# Fitting a helical minibinder to ribosomal protein uS8

The chemical problem at this site was its mixed character. On small ribosomal subunit protein uS8 from the Microgenomates group, short strands and glycine-containing loops placed arginines, a glutamate, a tyrosine and aliphatic side chains close together. A 63-residue, three-helix binder had to accommodate charged, polar and greasy groups on one face.

Target sequence: MSVNDHLSDLLSRITNATLRRKEEVTAPFTKLTMAVGEVLVREKYIQSVDQKNDGKSRKLVLRLRYVDGNPSITGLGRVSKPGVRIYVRSGRIPLVLGGKGLVIISTSKGVMSGSQARKKRLGGEVICKVW

Starting binder: SEKEELLILIEEAIEWAEEDKEEFLAHIKKDKELYGEDVGLTDEEVYQKRLKELKEKVKELKQ

The two are predicted to dock like this:
């Protein structure tokens, strides 16, 4: 996993933080990491996402969500990567765990969950899977 | 299998890019904004780059 793939870095930081039961995760800010965080909030996988500037760089701050001591995020997987971006039409948006999880997809109308994209009949780039 | 699922998605993406280039380009333009990539490349140059990447991945997966 390279420094040039900030989303993969974010996903790894979230995974490690949930194993350690941390309340927050910090990561470098990009438009993509912010957008993914916003979908995770909307779908109730994390409590909140914010950005802050520490005088040197913009940072993304996510507050993790736990229910009865268990992290709401069970797993994360990158799908589209630098060097091979994965695009699908709305009819081919993949399901995760038969619909129990979701994909996050970048469409012409923004970054959203796969179920939202299917309802809007939008295709796009499959960013990652969440469950 | 995961390899077979990925191959299907990539082949369908190639088909989409070749059948409806303008629709596919709309997603590429969004990717440039989202990733902050490809400063100095035209839309056509990015389209050809993405299409080449997809086709190369198909060859790799079919080995």
């Amino acid at each position: 996993m390279s420094v040039n793939d900030h989303l993969s870095d974010l996903l790894s930081r979230i995974t490690n933080a949930t194993l350690r039961r941390k309340e927050e995760v910090t990561a470098p800010f990009t438009k993509l990491t912010m957008a993914v965080g916003e979908v995770l909030v909307r779908e109730k996988y994390i409590q909140s996402v914010d950005q802050k500037n520490d005088g040197k760089s913009r940072k993304l701050v996510l507050r993790l969500r736990y229910v009865d001591g268990n992290p709401s995020i069970t797993g994360l997987g990158r799908v589209s990567k630098p060097g091979v971006r994965i695009y699908v039409r709305s009819g081919r948006i993949p399901l995760v765990l038969g619909g129990k999880g979701l994909v996050i997809i970048s469409t012409s109308k923004g970054v959203m969950s796969g179920s939202q994209a299917r309802k809007k009949r939008l295709g796009g780039e499959v960013i990652c899977k969440v469950w | 299998s995961e390899k077979e699922e990925l191959l299907i998605l990539i082949e369908e993406a190639i088909e989409w890019a070749e059948e409806d280039k303008e629709e596919f380009l709309a997603h590429i333009k969004k990717d440039k904004e989202l990733y902050g990539e490809d400063v100095g490349l035209t839309d056509e140059e990015v389209y050809q780059k993405r299409l080449k990447e997809l086709k190369e991945k198909v060859k790799e997966l079919k080995q």

Every structure and binding outcome here was computed, and none was measured. A script chose the changes, all in the binder, and each variant was compared with the baseline, the best design up to that point.

## The central strand and its flanking loops

Changing Arg50 to Tyr, in helix 3, was likely beneficial for binding relative to the starting design. The arginine had lain against target Arg85, bringing like charges together. The tyrosine instead hydrogen-bonded to the backbone of Arg85 and rested on target Tyr87, while binder Asp31 gained a hydrogen bond to target Ser106. Relief of repulsion was a plausible cause, although the new contacts could also have helped. This variant became the baseline.

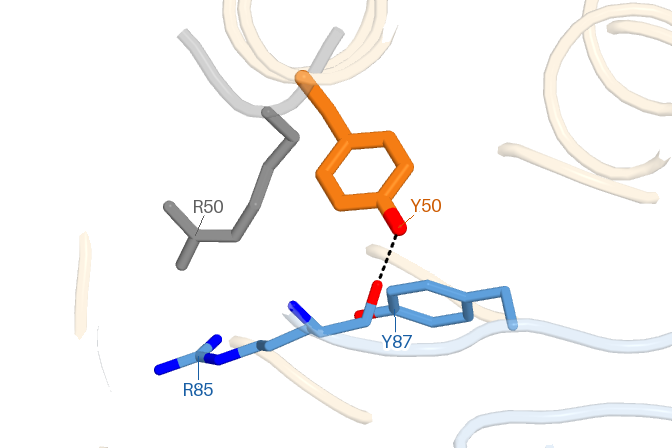
Binder Arg50 to Tyr beside target Arg85 and Tyr87, with the old side chain gray, the new one orange and target residues blue. In every panel, a dashed line is a polar contact in that particular model; only those that persist from model to model count as bonds in the text.

Changing Lys30 to Phe, in helix 2, left predicted affinity about where it was. The lysine had touched target Ser108, and the ring spread further along that loop to Thr107 and Gly110. The wider contact brought no evident advantage, and Lys30 stayed.

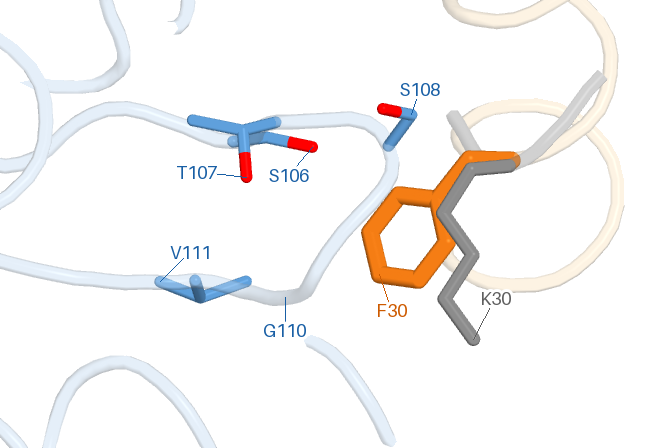
Binder Lys30 to Phe near target Thr107, Ser108 and Gly110.

For Ala13 to Ser, in helix 1, the predicted binding outlook was positive. Alanine had only grazed target Tyr87, whereas the serine hydroxyl hydrogen-bonded to its backbone. A small polar side chain can satisfy an exposed strand backbone without needing much room, which probably explained the gain. Helix 1 also rearranged its contacts: binder Leu6 and Leu9 left target Ile86, Leu9 met target Pro94, and binder Glu5 paired with target Lys129. Ser13 was carried forward.

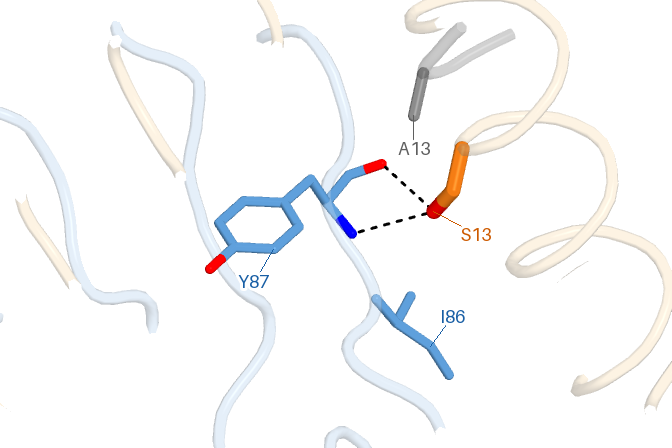
Binder Ala13 to Ser beside target Ile86 and Tyr87.

## Around target Arg85

With Glu37 changed to Val, in the loop after helix 2, modelled binding appeared greatly diminished. The glutamate had formed a salt bridge with target Arg85, and valine barely reached that residue. The likeliest reading was that the arginine needed a counter-charge, which a short hydrocarbon could not supply. Glu37 was retained.

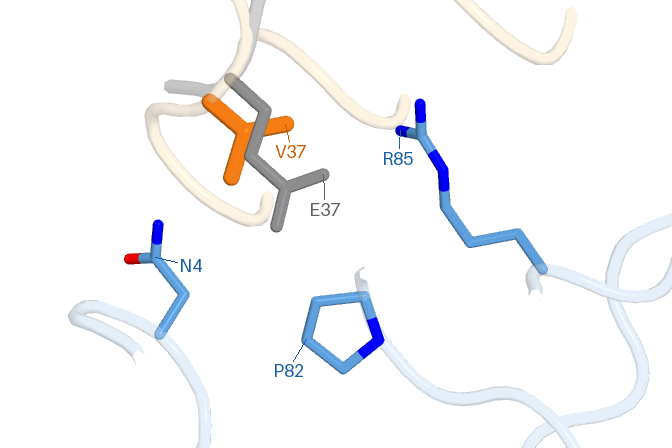
Binder Glu37 to Val with target Asn4, Pro82 and Arg85.

Changing Tyr50 to Gln was likely neutral for binding. Glutamine still lay against target Arg85 but gave up the contact with target Tyr87, while binder Glu15 picked up a salt bridge to target Arg89. Since both uncharged residues served, the earlier gain at this position probably owed more to removing the positive charge than to adding a ring. The baseline kept Tyr50.

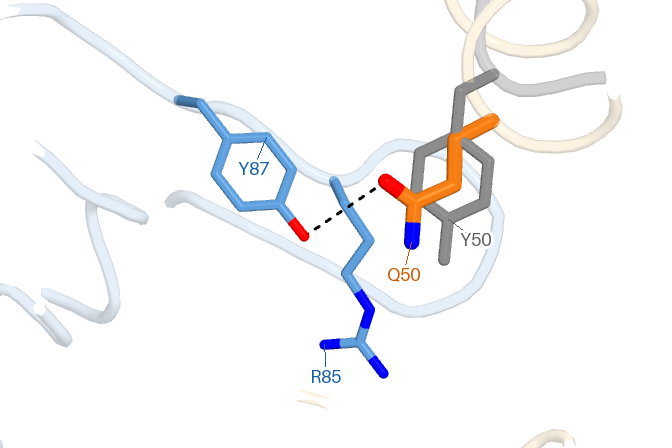
Binder Tyr50 to Gln beside target Arg85 and Tyr87.

Changing Tyr35 to Trp, in helix 2, was predicted to compromise affinity. The tyrosine had fitted against target Leu32, Arg85 and Glu125, hydrogen-bonding to the glutamate. Tryptophan preserved that bond and the Arg85 contact but lost Leu32. The bulkier indole may have suited this spot less well, despite some new contacts elsewhere, and Tyr35 remained.

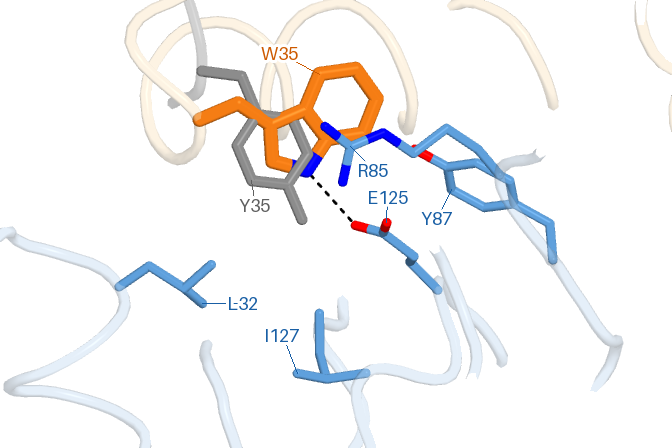
Binder Tyr35 to Trp among target Leu32, Arg85, Tyr87, Glu125 and Ile127.

## Helix 2 and the target's Ser106 region

Lys30 to Phe came up again, now with Ser13 present, and its predicted outlook was negative. The lysine's contact with target Ser108 was exchanged for one with Thr107 alone. Binder Ile28 also came away from target Tyr87, although binder Asp31 gained a bond to target Ser106. The ring covered less of the loop than before, suggesting that its fit depended on the rest of the binder. It was not adopted.

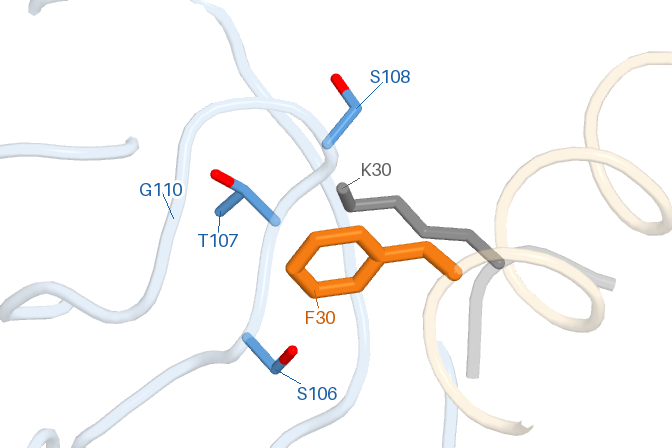
Binder Lys30 to Phe near target Ser106, Thr107, Ser108 and Gly110.

With Glu5 to Gln, Glu23 to Ile and Leu34 to Ile made together, predicted binding appeared diminished. In helix 1, Gln5 lost the salt bridge to target Lys129. In helix 2, position 23 had no lasting target contact either way, and Ile34 lost the leucine's contact with target Leu32. New hydrogen bonds from binder Lys30 to target Ser106 and Thr107 evidently did not compensate. The cost could not be assigned to any single change, and none was kept.

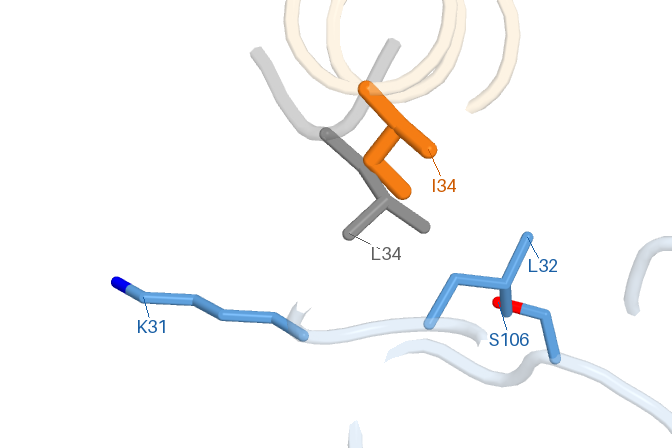
Binder Leu34 to Ile near target Lys31, Leu32 and Ser106.

Changing Asp31 to Asn, in helix 2, was expected to benefit binding. The aspartate had hydrogen-bonded to target Tyr87 while sitting close to the negative charge of target Glu125. Asparagine, almost the same shape, kept the bond and shed the charge, so reduced repulsion was the natural inference. Further off, binder Glu12 and Glu15 gained interactions with target Arg89. Asn31 entered the baseline.

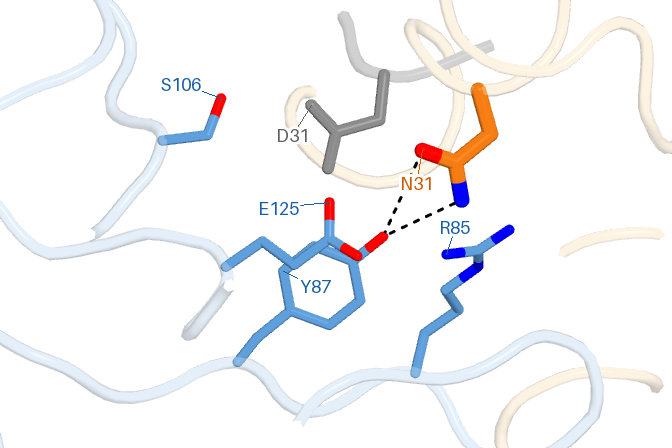
Binder Asp31 to Asn among target Arg85, Tyr87, Ser106 and Glu125.

## The target's Tyr87 to Arg89 stretch

Changing Trp16 to Tyr, in helix 1, was predicted to spare affinity. The smaller ring still covered target Tyr87, Val88 and Arg89 but no longer reached Gly123. Binder Asp20 gained a salt bridge to target Arg89 and binder Asn31 a hydrogen bond to target Glu125, while binder Leu9 and Ile10 lost hydrophobic contacts. These shifts may have roughly cancelled, and the baseline kept Trp16.

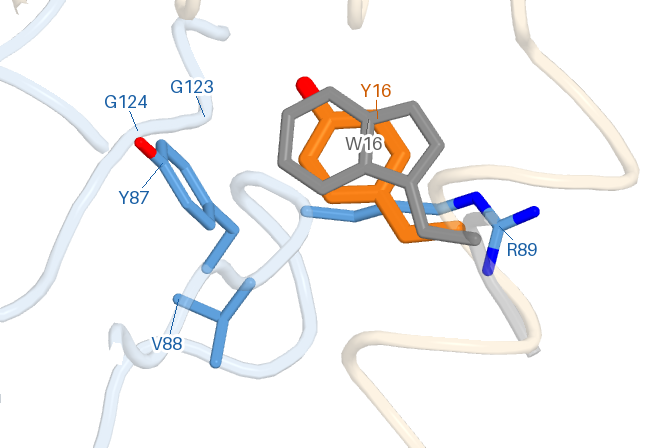
Binder Trp16 to Tyr against target Tyr87, Val88, Arg89 and Gly123.

For Leu9 to Glu, Trp16 to Tyr and Lys30 to Phe in combination, the computed outlook was positive. Position 9, in helix 1, moved from target Pro94 to Ile86, and Tyr16 sat as it had on its own. Where Lys30 had only brushed the target's loop, Phe30 lay across Thr107, Ser108, Gly110 and Val111. Binder Asn31 added hydrogen bonds to target Ser106 and Glu125, and binder Asp20 again paired with target Arg89.

The fuller seating of Phe30 was an appealing explanation, but neither it nor Tyr16 had helped alone on the baselines tried, and Glu9 was never introduced separately. The credit therefore belonged to the set, and all three changes were carried forward.

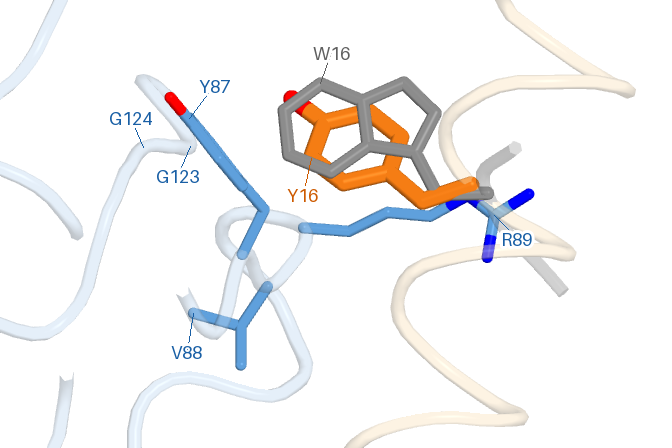
Binder Trp16 to Tyr, one of this variant's changes, against target Tyr87, Val88 and Arg89.

## Along helices 1 and 3

With Lys3 changed to Arg, near the start of helix 1, modelled binding appeared unaffected. Neither side chain made lasting contact with the target, and the charge was conserved. Lys3 stayed.

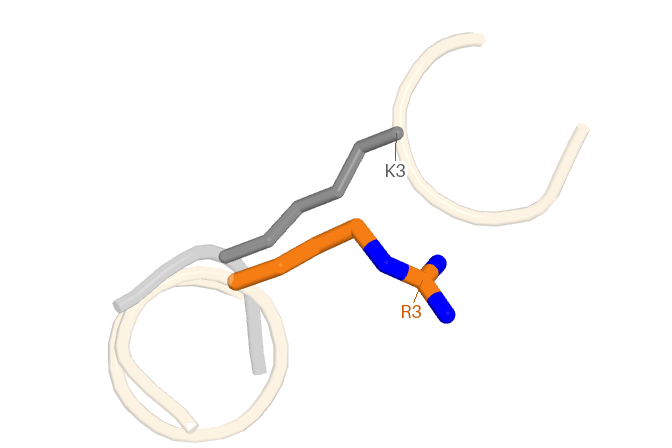
Binder Lys3 to Arg, with no target residue close enough to be drawn.

Changing Ile8 to Lys, also in helix 1, was likely neutral for binding. This traded a hydrocarbon for a charge, but neither engaged the target, which presumably explained the tolerance. The baseline was unchanged.

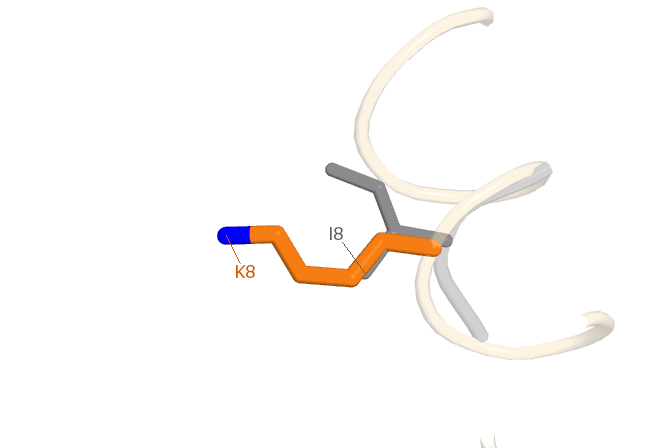
Binder Ile8 to Lys, with no target residue near enough to show.

Changing Glu53 to Gln, in helix 3, was predicted to leave affinity essentially intact. Both side chains merely skimmed target Gly83, so the charge seemed to matter little here. Glu53 was retained.

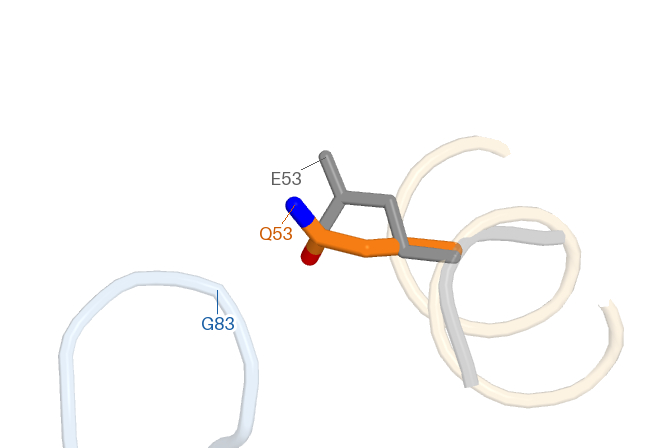
Binder Glu53 to Gln near target Gly83.

For Glu15 to Asp, in helix 1, the predicted outlook was neutral. The glutamate had only a glancing contact with target Arg89 in this baseline, as did the shorter aspartate. Binder Glu19 and Asp20 already partnered that arginine, perhaps leaving position 15 little to add. Glu15 stayed.

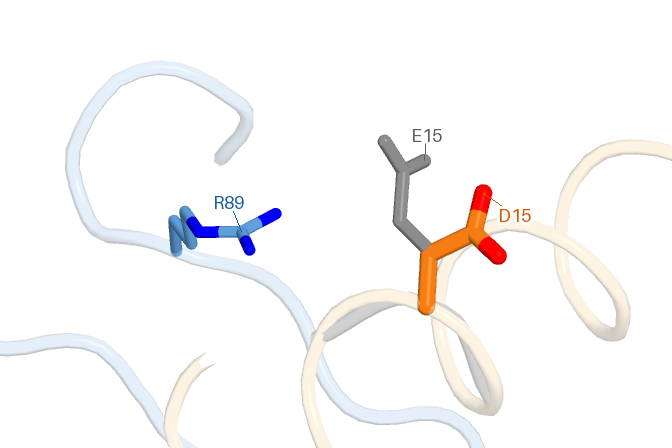
Binder Glu15 to Asp near target Arg89.

With Glu53 changed to Trp, computed binding appeared sharply diminished. The indole gained almost nothing, trading a faint contact with target Gly83 for one with Pro82. The losses lay deeper in the interface. Binder Tyr50 lost its packing on target Arg85 and its bond to that backbone, making a different hydrogen bond to the arginine instead, and binder Asn31 lost its bond to target Tyr87. Since glutamine had been tolerated, bulk disturbing the fit was a likelier cause than loss of charge. The change was discarded.

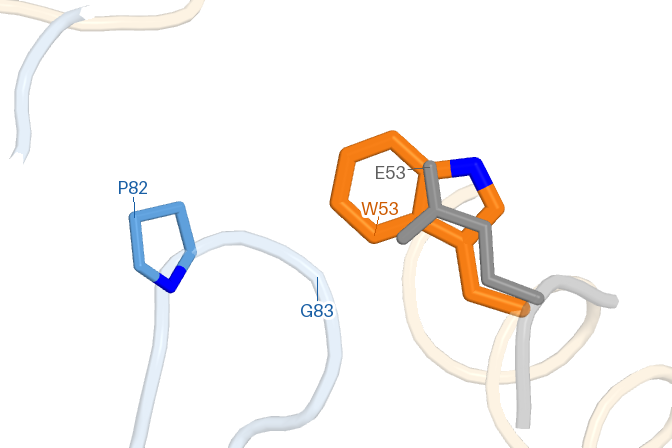
Binder Glu53 to Trp near target Pro82 and Gly83.

Changing Glu9 to Arg was likely neutral for binding, despite reversing the charge. Both side chains leaned on target Ile86, presumably through their aliphatic portions. This argued against the negative charge of Glu9 having driven the earlier combined gain. The baseline kept Glu9.

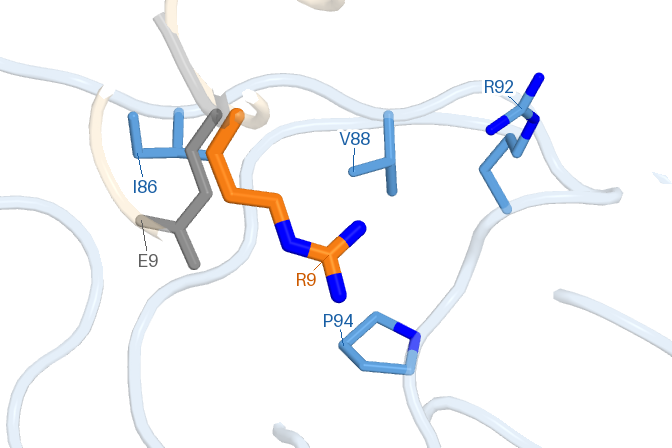
Binder Glu9 to Arg among target Ile86, Val88, Arg92 and Pro94.

## What this surface asked of a binder

The best design carried Glu9, Ser13, Tyr16, Phe30, Asn31 and Tyr50. It was predicted to bind far better than the starting design, and its interface was modelled with confidence.

Final binder: SEKEELLIEIEESIEYAEEDKEEFLAHIKFNKELYGEDVGLTDEEVYQKYLKELKEKVKELKQ

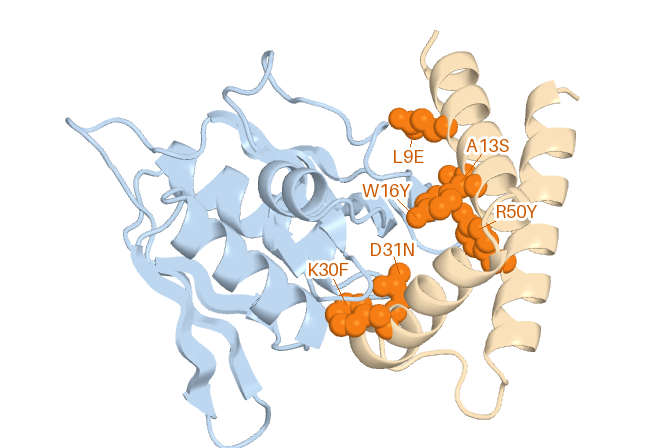
The final complex, with the target pale blue, the binder pale orange and side chains that differ from the start shown as orange spheres.

Around target Arg85 and Glu125, the predictions favored careful matching of charge: an acid at binder position 37, an uncharged Tyr or Gln at 50, and a neutral amide at 31 that could hydrogen-bond to target Tyr87, Ser106 and Glu125. Binder Glu12, Glu19 and Asp20 paired with target Arg92 and Arg89, although those acids were never varied.

Along the central strand, the models favored a small hydroxyl at binder position 13 to meet the backbone of target Tyr87, and accepted either Trp or Tyr at 16. Near target Leu32 they preferred Tyr to Trp at binder position 35. Binder Leu34 also sat there, but was changed only alongside other residues. Phe30 was favored only in combination, when it lay across the target from Thr107 to Val111.

Binder positions 3, 8, 9 and 15 tolerated the single changes tried. What the predictions disfavored was like charge beside target Arg85 or Glu125, loss of the salt bridge from binder Glu37, and a bulky ring at binder position 53, where even a marginal contact left little apparent room to grow.